# Nanobody substitutions at the surface of a PaaI family thioesterase

The target, a PaaI family thioesterase from Sphingomonadales: MAWDLADPDRYNAFLGPLLVRVDDGVARVRMTPEHKHSNLGDNVHGGALLGFMDVALFAAARAFGSLGAGRAVTLDLSSQFIAGGKVGEPLEARIELLRETGRMLFLRGLIVQDSIGTVASFSGTLRKSSGAAG

The starting nanobody: QVQLVESGGGLVQPGGSLRLSCAASGFIDPWGADTWVRQAPGKGPEWIAVIGGDRPVPRTDSTKGRFTISRDNAKNTLYLQMTSLKPEDTALYYCAKAVFYGGRDRFLYRGPGTQVTVSS

Modelled complex:
Amino acid sequence: MAWDLADPDRYNAFLGPLLVRVDDGVARVRMTPEHKHSNLGDNVHGGALLGFMDVALFAAARAFGSLGAGRAVTLDLSSQFIAGGKVGEPLEARIELLRETGRMLFLRGLIVQDSIGTVASFSGTLRKSSGAAG
Amino acid sequence: QVQLVESGGGLVQPGGSLRLSCAASGFIDPWGADTWVRQAPGKGPEWIAVIGGDRPVPRTDSTKGRFTISRDNAKNTLYLQMTSLKPEDTALYYCAKAVFYGGRDRFLYRGPGTQVTVSS
């Protein structure tokens, strides 16, 4: 199947398609980093990891059913880079919903790779848009 | 190559129930989300529900509480249990495998669909 990419050079195509599932209350979000996501040392760039964390929080919120058809904005994102990520191997964000209120989602997660272990840790807060369930 | 085939559609009276099945063949990536989508004549597609891993999530309020998505991994089959059917549920129903891309659910693969008609 081919994705309908209106402009493959825009940021919305940059991370590629994300695979999402929920197992035992944990949202698992996967991307496969390519050369364009690397730093000068050929590890996954810190900026790409931050971009992935941000998008993964939103994808997780949708996967938990917390957004319905609505949108959300990231209010904060805090992270620790723990190990260099490997290009060409799936990055998996494992995200827990810590608390949901009428307007807010509080989440935390880890980014892991099978060959590395923990690549990063992070936490974030999303605010649900008007019109979302809540 | 993944192929998805829906079955279980037909004519049913208002208030009735149906269970739709979606059989998958070929390699099925265990990642990504399975979904049911419907399209009534002259309308755009409506995403009904998704299930990724063990979490079913409704995507639309109009079927919430009446339609339940589930999956039997041993049979590689996706189900949509429909109850309390109404004439406005008349549509072509199809299953799809979706990914999250550009902030939205997007089809990787979908089947040709099975017709559900709710009429007196």

The site centres on the target's L18–D23 strand, with a helix bearing F58 to F64 alongside. In the binder's CDR1, W31 lies against target L19, R21, R28, R30 and E92. CDR2 forms backbone hydrogen bonds with target V22, and CDR3 does so with target L18 while also reaching the helix. Numbering is sequential along each chain and follows no antibody scheme.

All structures and binding outcomes here are computed predictions, not measurements. Each trial modifies the incumbent, the best design so far, and is compared with it.

## 1. F107K

Binder F107, in CDR3, only grazes target M1 and W3. With lysine there, computed binding goes down sharply, and no reliable pose emerges. Such light contacts do not explain the loss; perhaps the loop needs a nonpolar residue here to hold its shape.

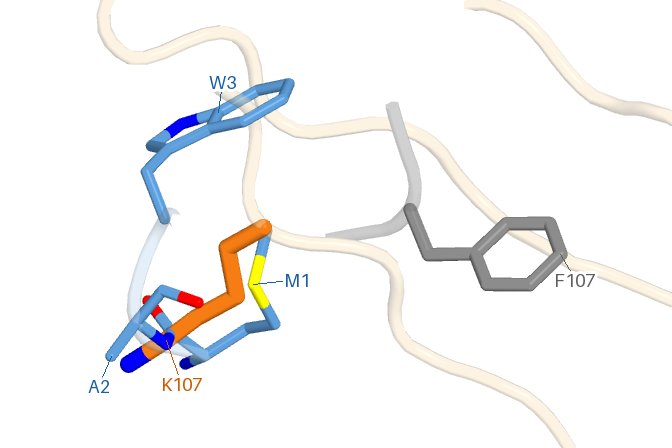
F107K, laid onto the earlier design's pose near target M1, A2 and W3, with the old side chain gray, the new one orange and target residues blue. These views use one predicted model apiece and draw its polar contacts as dashes; the text goes by what most predictions agree on, which may be fewer bonds.

## 2. V57T

Binder V57, in CDR2, rests against target G65, just past the helix. Computed binding goes down with threonine, and the binder's placement becomes uncertain. The two side chains are nearly the same shape, which suggests that a hydroxyl is a poor substitute for a methyl here.

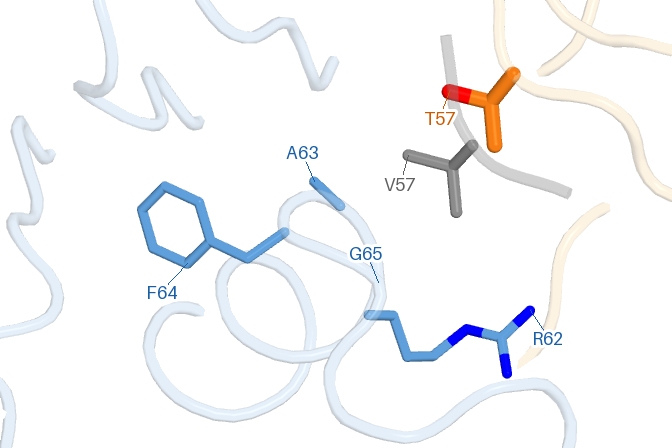
V57T beside target R62, A63, F64 and G65.

## 3. D54E and Y101D

Binder D54 lies against target D23 and hydrogen-bonds to the backbones of V22 and D24, while binder Y101 covers target A13, G16 and P17. The pair sends computed binding far down, leaving no dependable pose. A longer acid may misfit at 54, or a charge may be unwelcome on the nonpolar patch beneath 101; the effects cannot be separated.

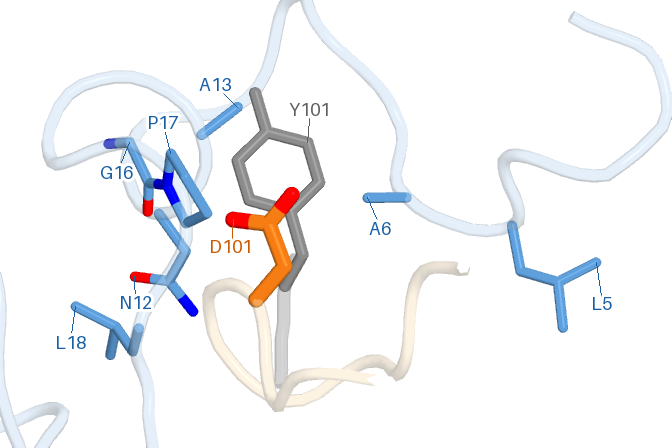
Y101D with target residues including A13, G16 and P17.

## 4. V57M

Methionine replaces the binder valine that meets target G65. Computed binding drops steeply, and the complex cannot be modelled with confidence. Since methionine is also nonpolar, valine's compact shape probably matters as well as its chemistry.

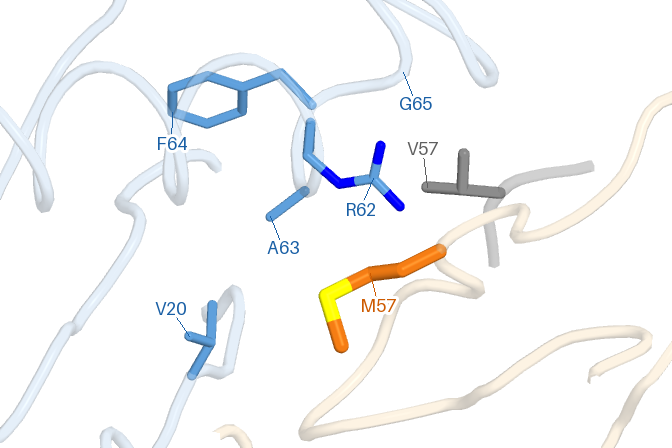
V57M near target V20 and R62 to G65.

## 5. D54N

Binder D54 makes its hydrogen bonds close to two target acids, D23 and D24, and asparagine removes its charge at nearly constant size. Computed binding goes down heavily, with no trustworthy pose. Despite the nearby like charges, the carboxylate appears to be needed, possibly to shape the CDR2 turn.

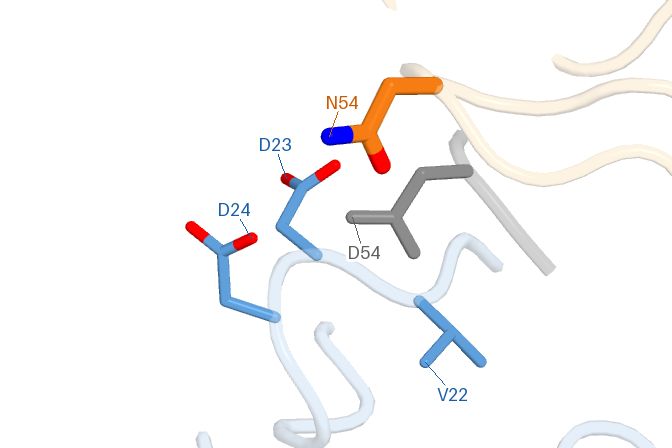
D54N beside target V22, D23 and D24.

## 6. G52Y

Binder G52 pairs with target V22 through a backbone hydrogen bond. With tyrosine, computed binding goes up greatly, and this variant becomes the incumbent.

Y52 keeps the bond and adds packing against target V20, R21 and A63, while binder W31 also reaches V20. The ring probably fills space between strand and helix that glycine leaves empty, burying surface without disturbing the backbone pairing.

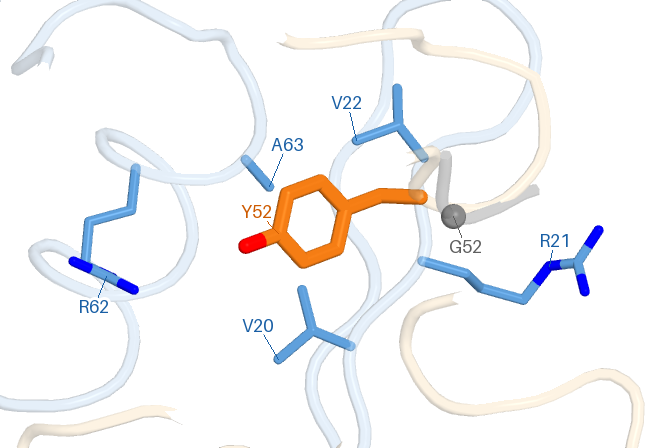
G52Y among target V20, R21, V22, R62 and A63.

## 7. Y101R and R104E

Binder Y101 covers target A13, G16 and P17. In the incumbent, binder R104 forms a salt bridge with target D4, touches L5 and sits near the like charge of target R71. After both substitutions, computed binding is about level, and neither is kept.

R101 retains G16 and P17, E104 has no lasting contact, and binder W31 leaves target V20. Either the lost contacts matter little, or relief of charge repulsion offsets them.

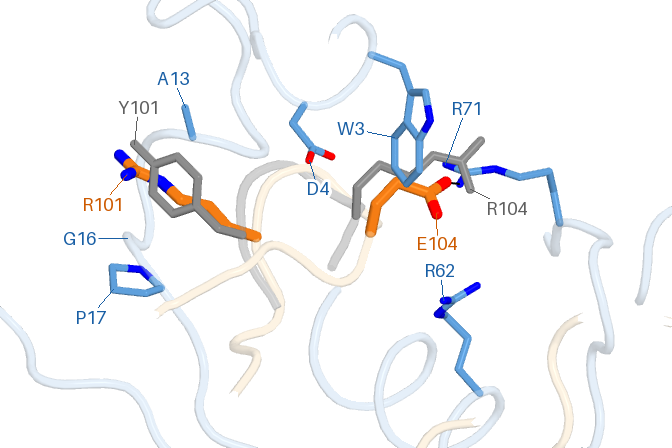
Y101R and R104E with target residues including D4, G16, P17 and R71.

## 8. R55H and F100H

Binder R55 lies on target V22 and F64 and hydrogen-bonds to the F64 backbone. Binder F100 pairs with the backbone of target L18 and nestles among L18, F58, A59 and R62. Two histidines take computed binding far down.

H55 preserves the arginine's contacts, whereas H100 loses R62. A smaller, more polar ring may suit this largely hydrophobic pocket poorly, though the change at 55 could also contribute.

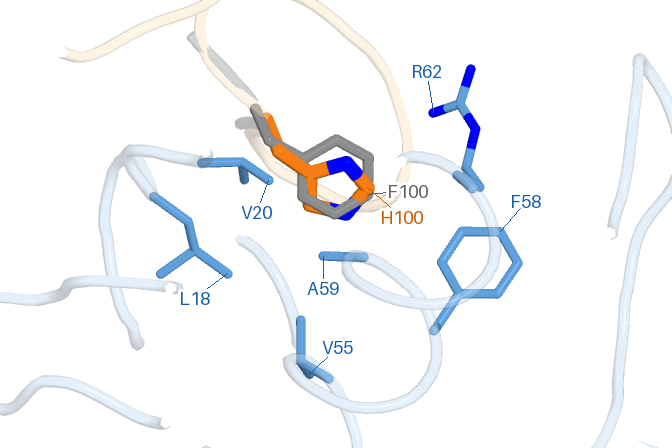
F100H among target L18, V20, V55, F58, A59 and R62.

## 9. G53Q and G102L

Both binder glycines make only glancing contact, G53 with target R21 to D23 and G102 with target N12 and A13. Computed binding goes down when they gain side chains.

Q53 meets target R21 and bonds to the V22 backbone, and L102 reaches target A6, D7 and N12. However, binder Y52 and D54 both lose their backbone bonds to V22, which plausibly costs more than the new contacts repay.

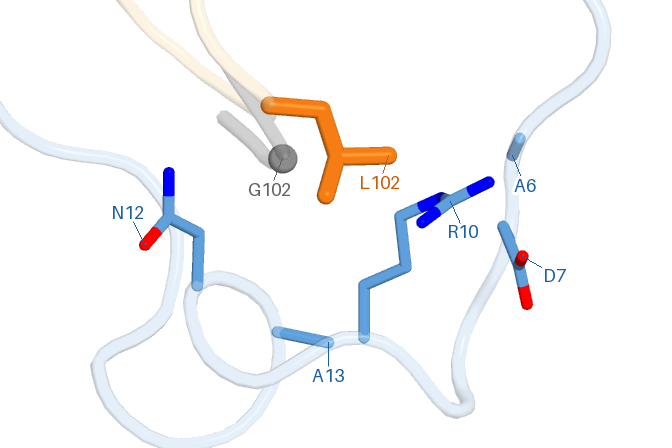
G102L near target A6, D7, R10, N12 and A13.

## 10. D54W and F100M

Binder D54 holds target V22 to D24, and binder F100 occupies the pocket between target L18 and the helix. Computed binding falls a long way.

W54 merely brushes V22 and D23, and binder Y52 loses its backbone bond too. M100 keeps its backbone bond but no longer packs against target L18 or F58. Either disruption could account for the fall.

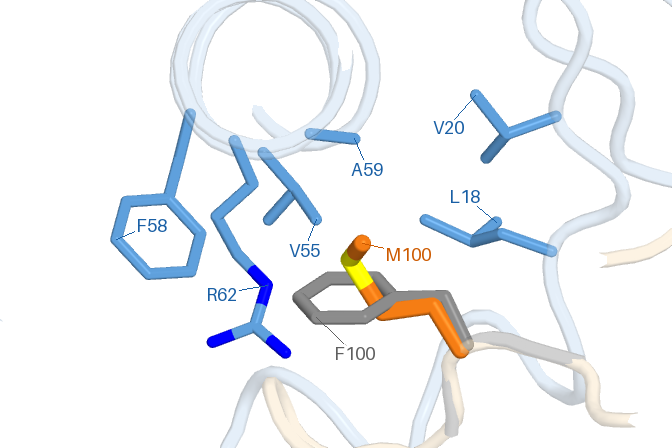
F100M among target L18, V20, V55, F58, A59 and R62.

## 11. R55Y

Binder R55 combines packing on target V22 and F64 with a hydrogen bond to the F64 backbone. Tyrosine brings computed binding down.

The packing survives, but that bond goes, as does the hold of binder D54 on target V22 to D24. A flexible arginine seems able to reach the backbone without displacing its neighbour, where the rigid phenol cannot.

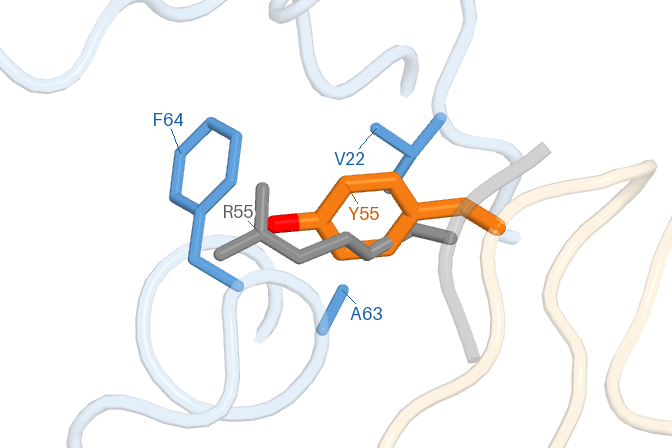
R55Y beside target V22, A63 and F64.

## 12. V57R

Arginine takes the place of binder V57, against target G65. Computed binding goes down. R57 still touches G65, while binder W31 loses target V20. These small changes explain little, but threonine, methionine and arginine together point to a preference for a short, nonpolar side chain.

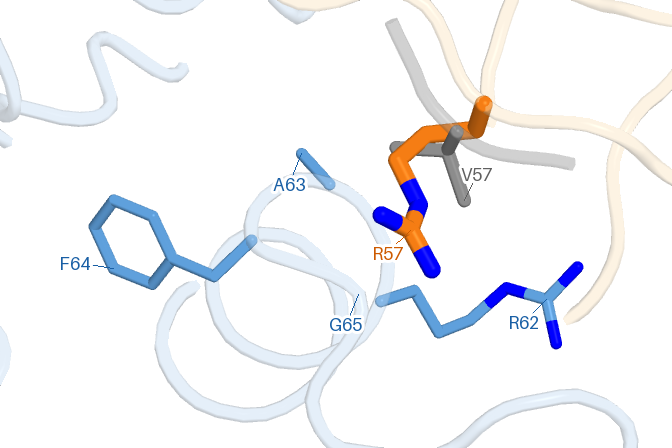
V57R beside target R62, A63, F64 and G65.

## 13. R55F and D105Q

Binder R55 bonds to the backbone of target F64, and binder D105 forms a salt bridge with target R62. Computed binding goes down severely, and no pose is convincing. Phenylalanine's side chain cannot donate the hydrogen bond and glutamine cannot form the ion pair, so two links to the helix are probably lost, in unknown shares of the cost.

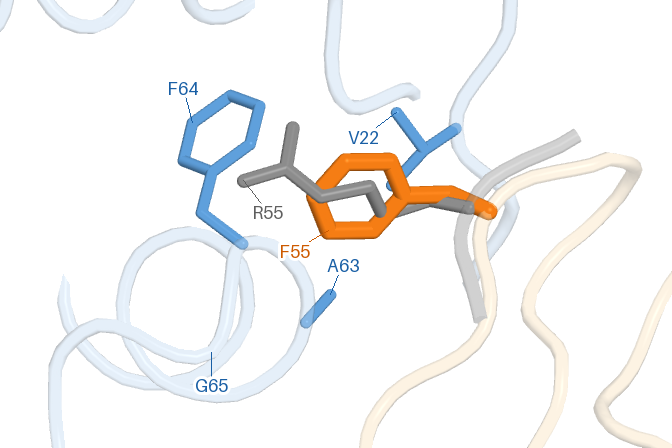
R55F near target V22, A63, F64 and G65.

## 14. F107I

In the incumbent, binder F107 has no persistent contact with the target. Computed binding goes up with isoleucine, which joins Y52 in the new incumbent.

I107 makes no steady contact either. Binder R104 is no longer near target R71, and binder W31 loses target V20, but the contacts offer no clear explanation. Given the result with lysine, a branched hydrophobic residue may support a favorable CDR3 conformation.

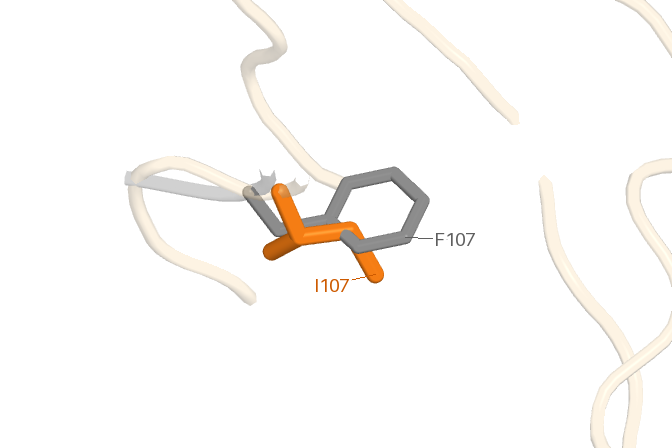
F107I, with no target residue close enough to be drawn.

## 15. Y101F and G102A

Binder Y101 now lies on target W3, A13, G16 and P17, and binder G102 skims target N12. The pair lowers computed binding.

F101 exchanges W3 for target A6, and A102 touches A6 and A13. Elsewhere, binder P45 meets target W3 and binder R106 leaves target L5. The loop may miss the tyrosine hydroxyl or the freedom of glycine.

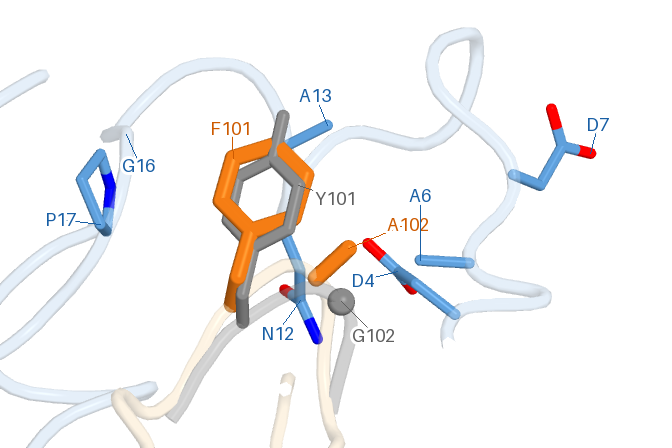
Y101F and G102A with target residues including A6, N12, A13, G16 and P17.

## 16. G32L and R106G

Binder G32, in CDR1, lightly touches target L19 and V20, while binder R106 leans on target L5. Computed binding goes up, and both substitutions pass into the incumbent.

L32 only grazes target L19, and G106 target A2, so direct contacts do not account for the gain. Leucine might steady CDR1, or glycine might let CDR3 settle, but neither is tested alone.

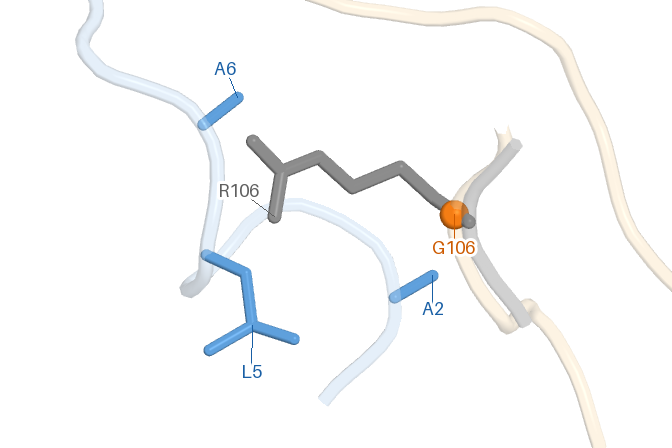
R106G near target A2, L5 and A6.

## 17. P30E

Binder P30 hydrogen-bonds through its backbone to target R21. With glutamate, computed binding is essentially unchanged, and proline stays. E30 makes the same bond and adds no salt bridge, consistent with a contact that depends little on the side chain.

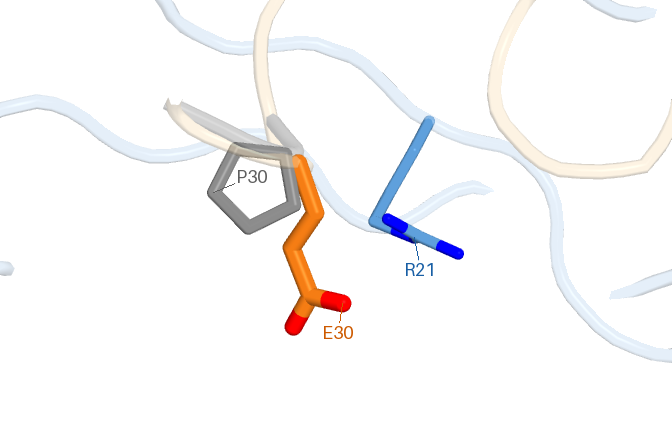
P30E beside target R21.

## 18. W31Y and D54K

Binder W31 spans target L19, R21, R28, R30 and E92, and binder D54 holds target V22 to D24. Computed binding goes down sharply, so the incumbent stands.

Y31 keeps most of the packing and hydrogen-bonds to target R30 and E92, but K54 retains only a faint contact with V22. A positive charge thus finds no partner in the nearby target acids. Trial 5 makes position 54 the likelier cause, although W31Y may contribute.

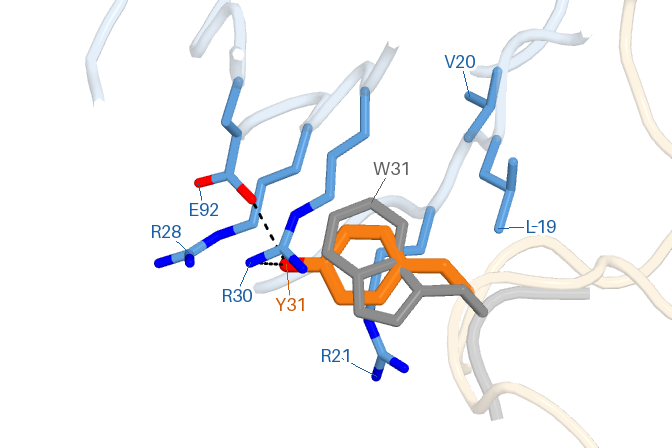
W31Y among target L19, V20, R21, R28, R30 and E92.

## The resulting design and the target's preferences

The best design overall carries G32L, G52Y, R106G and F107I. Its computed binding is far above that of the start, and its interface is modelled with confidence.

Its sequence: QVQLVESGGGLVQPGGSLRLSCAASGFIDPWLADTWVRQAPGKGPEWIAVIYGDRPVPRTDSTKGRFTISRDNAKNTLYLQMTSLKPEDTALYYCAKAVFYGGRDGILYRGPGTQVTVSS

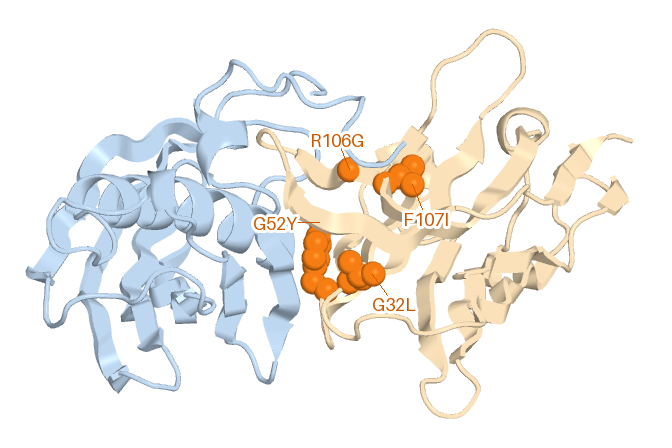
The whole final complex, with the target pale blue, the binder pale orange and side chains that differ from the start as orange spheres.

The predictions favor a binder that pairs its backbone with target L18 and V22 and packs aromatic rings around those bonds. Binder Y52, between strand and helix, gives the clearest gain. Binder W31, F100 and Y101 supply further packing, and D105 pairs with target R62, though these four are changed only alongside other positions.

In CDR2, the predictions prefer aspartate at 54 despite the neighbouring target acids, arginine at 55 and compact valine at 57. They also favor isoleucine at 107, whose backbone bonds to target A2 in the final model, and L32 together with G106. Binder position 30 tolerates glutamate.

The changes to avoid, by these predictions, are lysine at 107, a polar or longer side chain at 57, loss of the aspartate at 54, and added side-chain contacts that come at the expense of the backbone hydrogen bonds to target V22.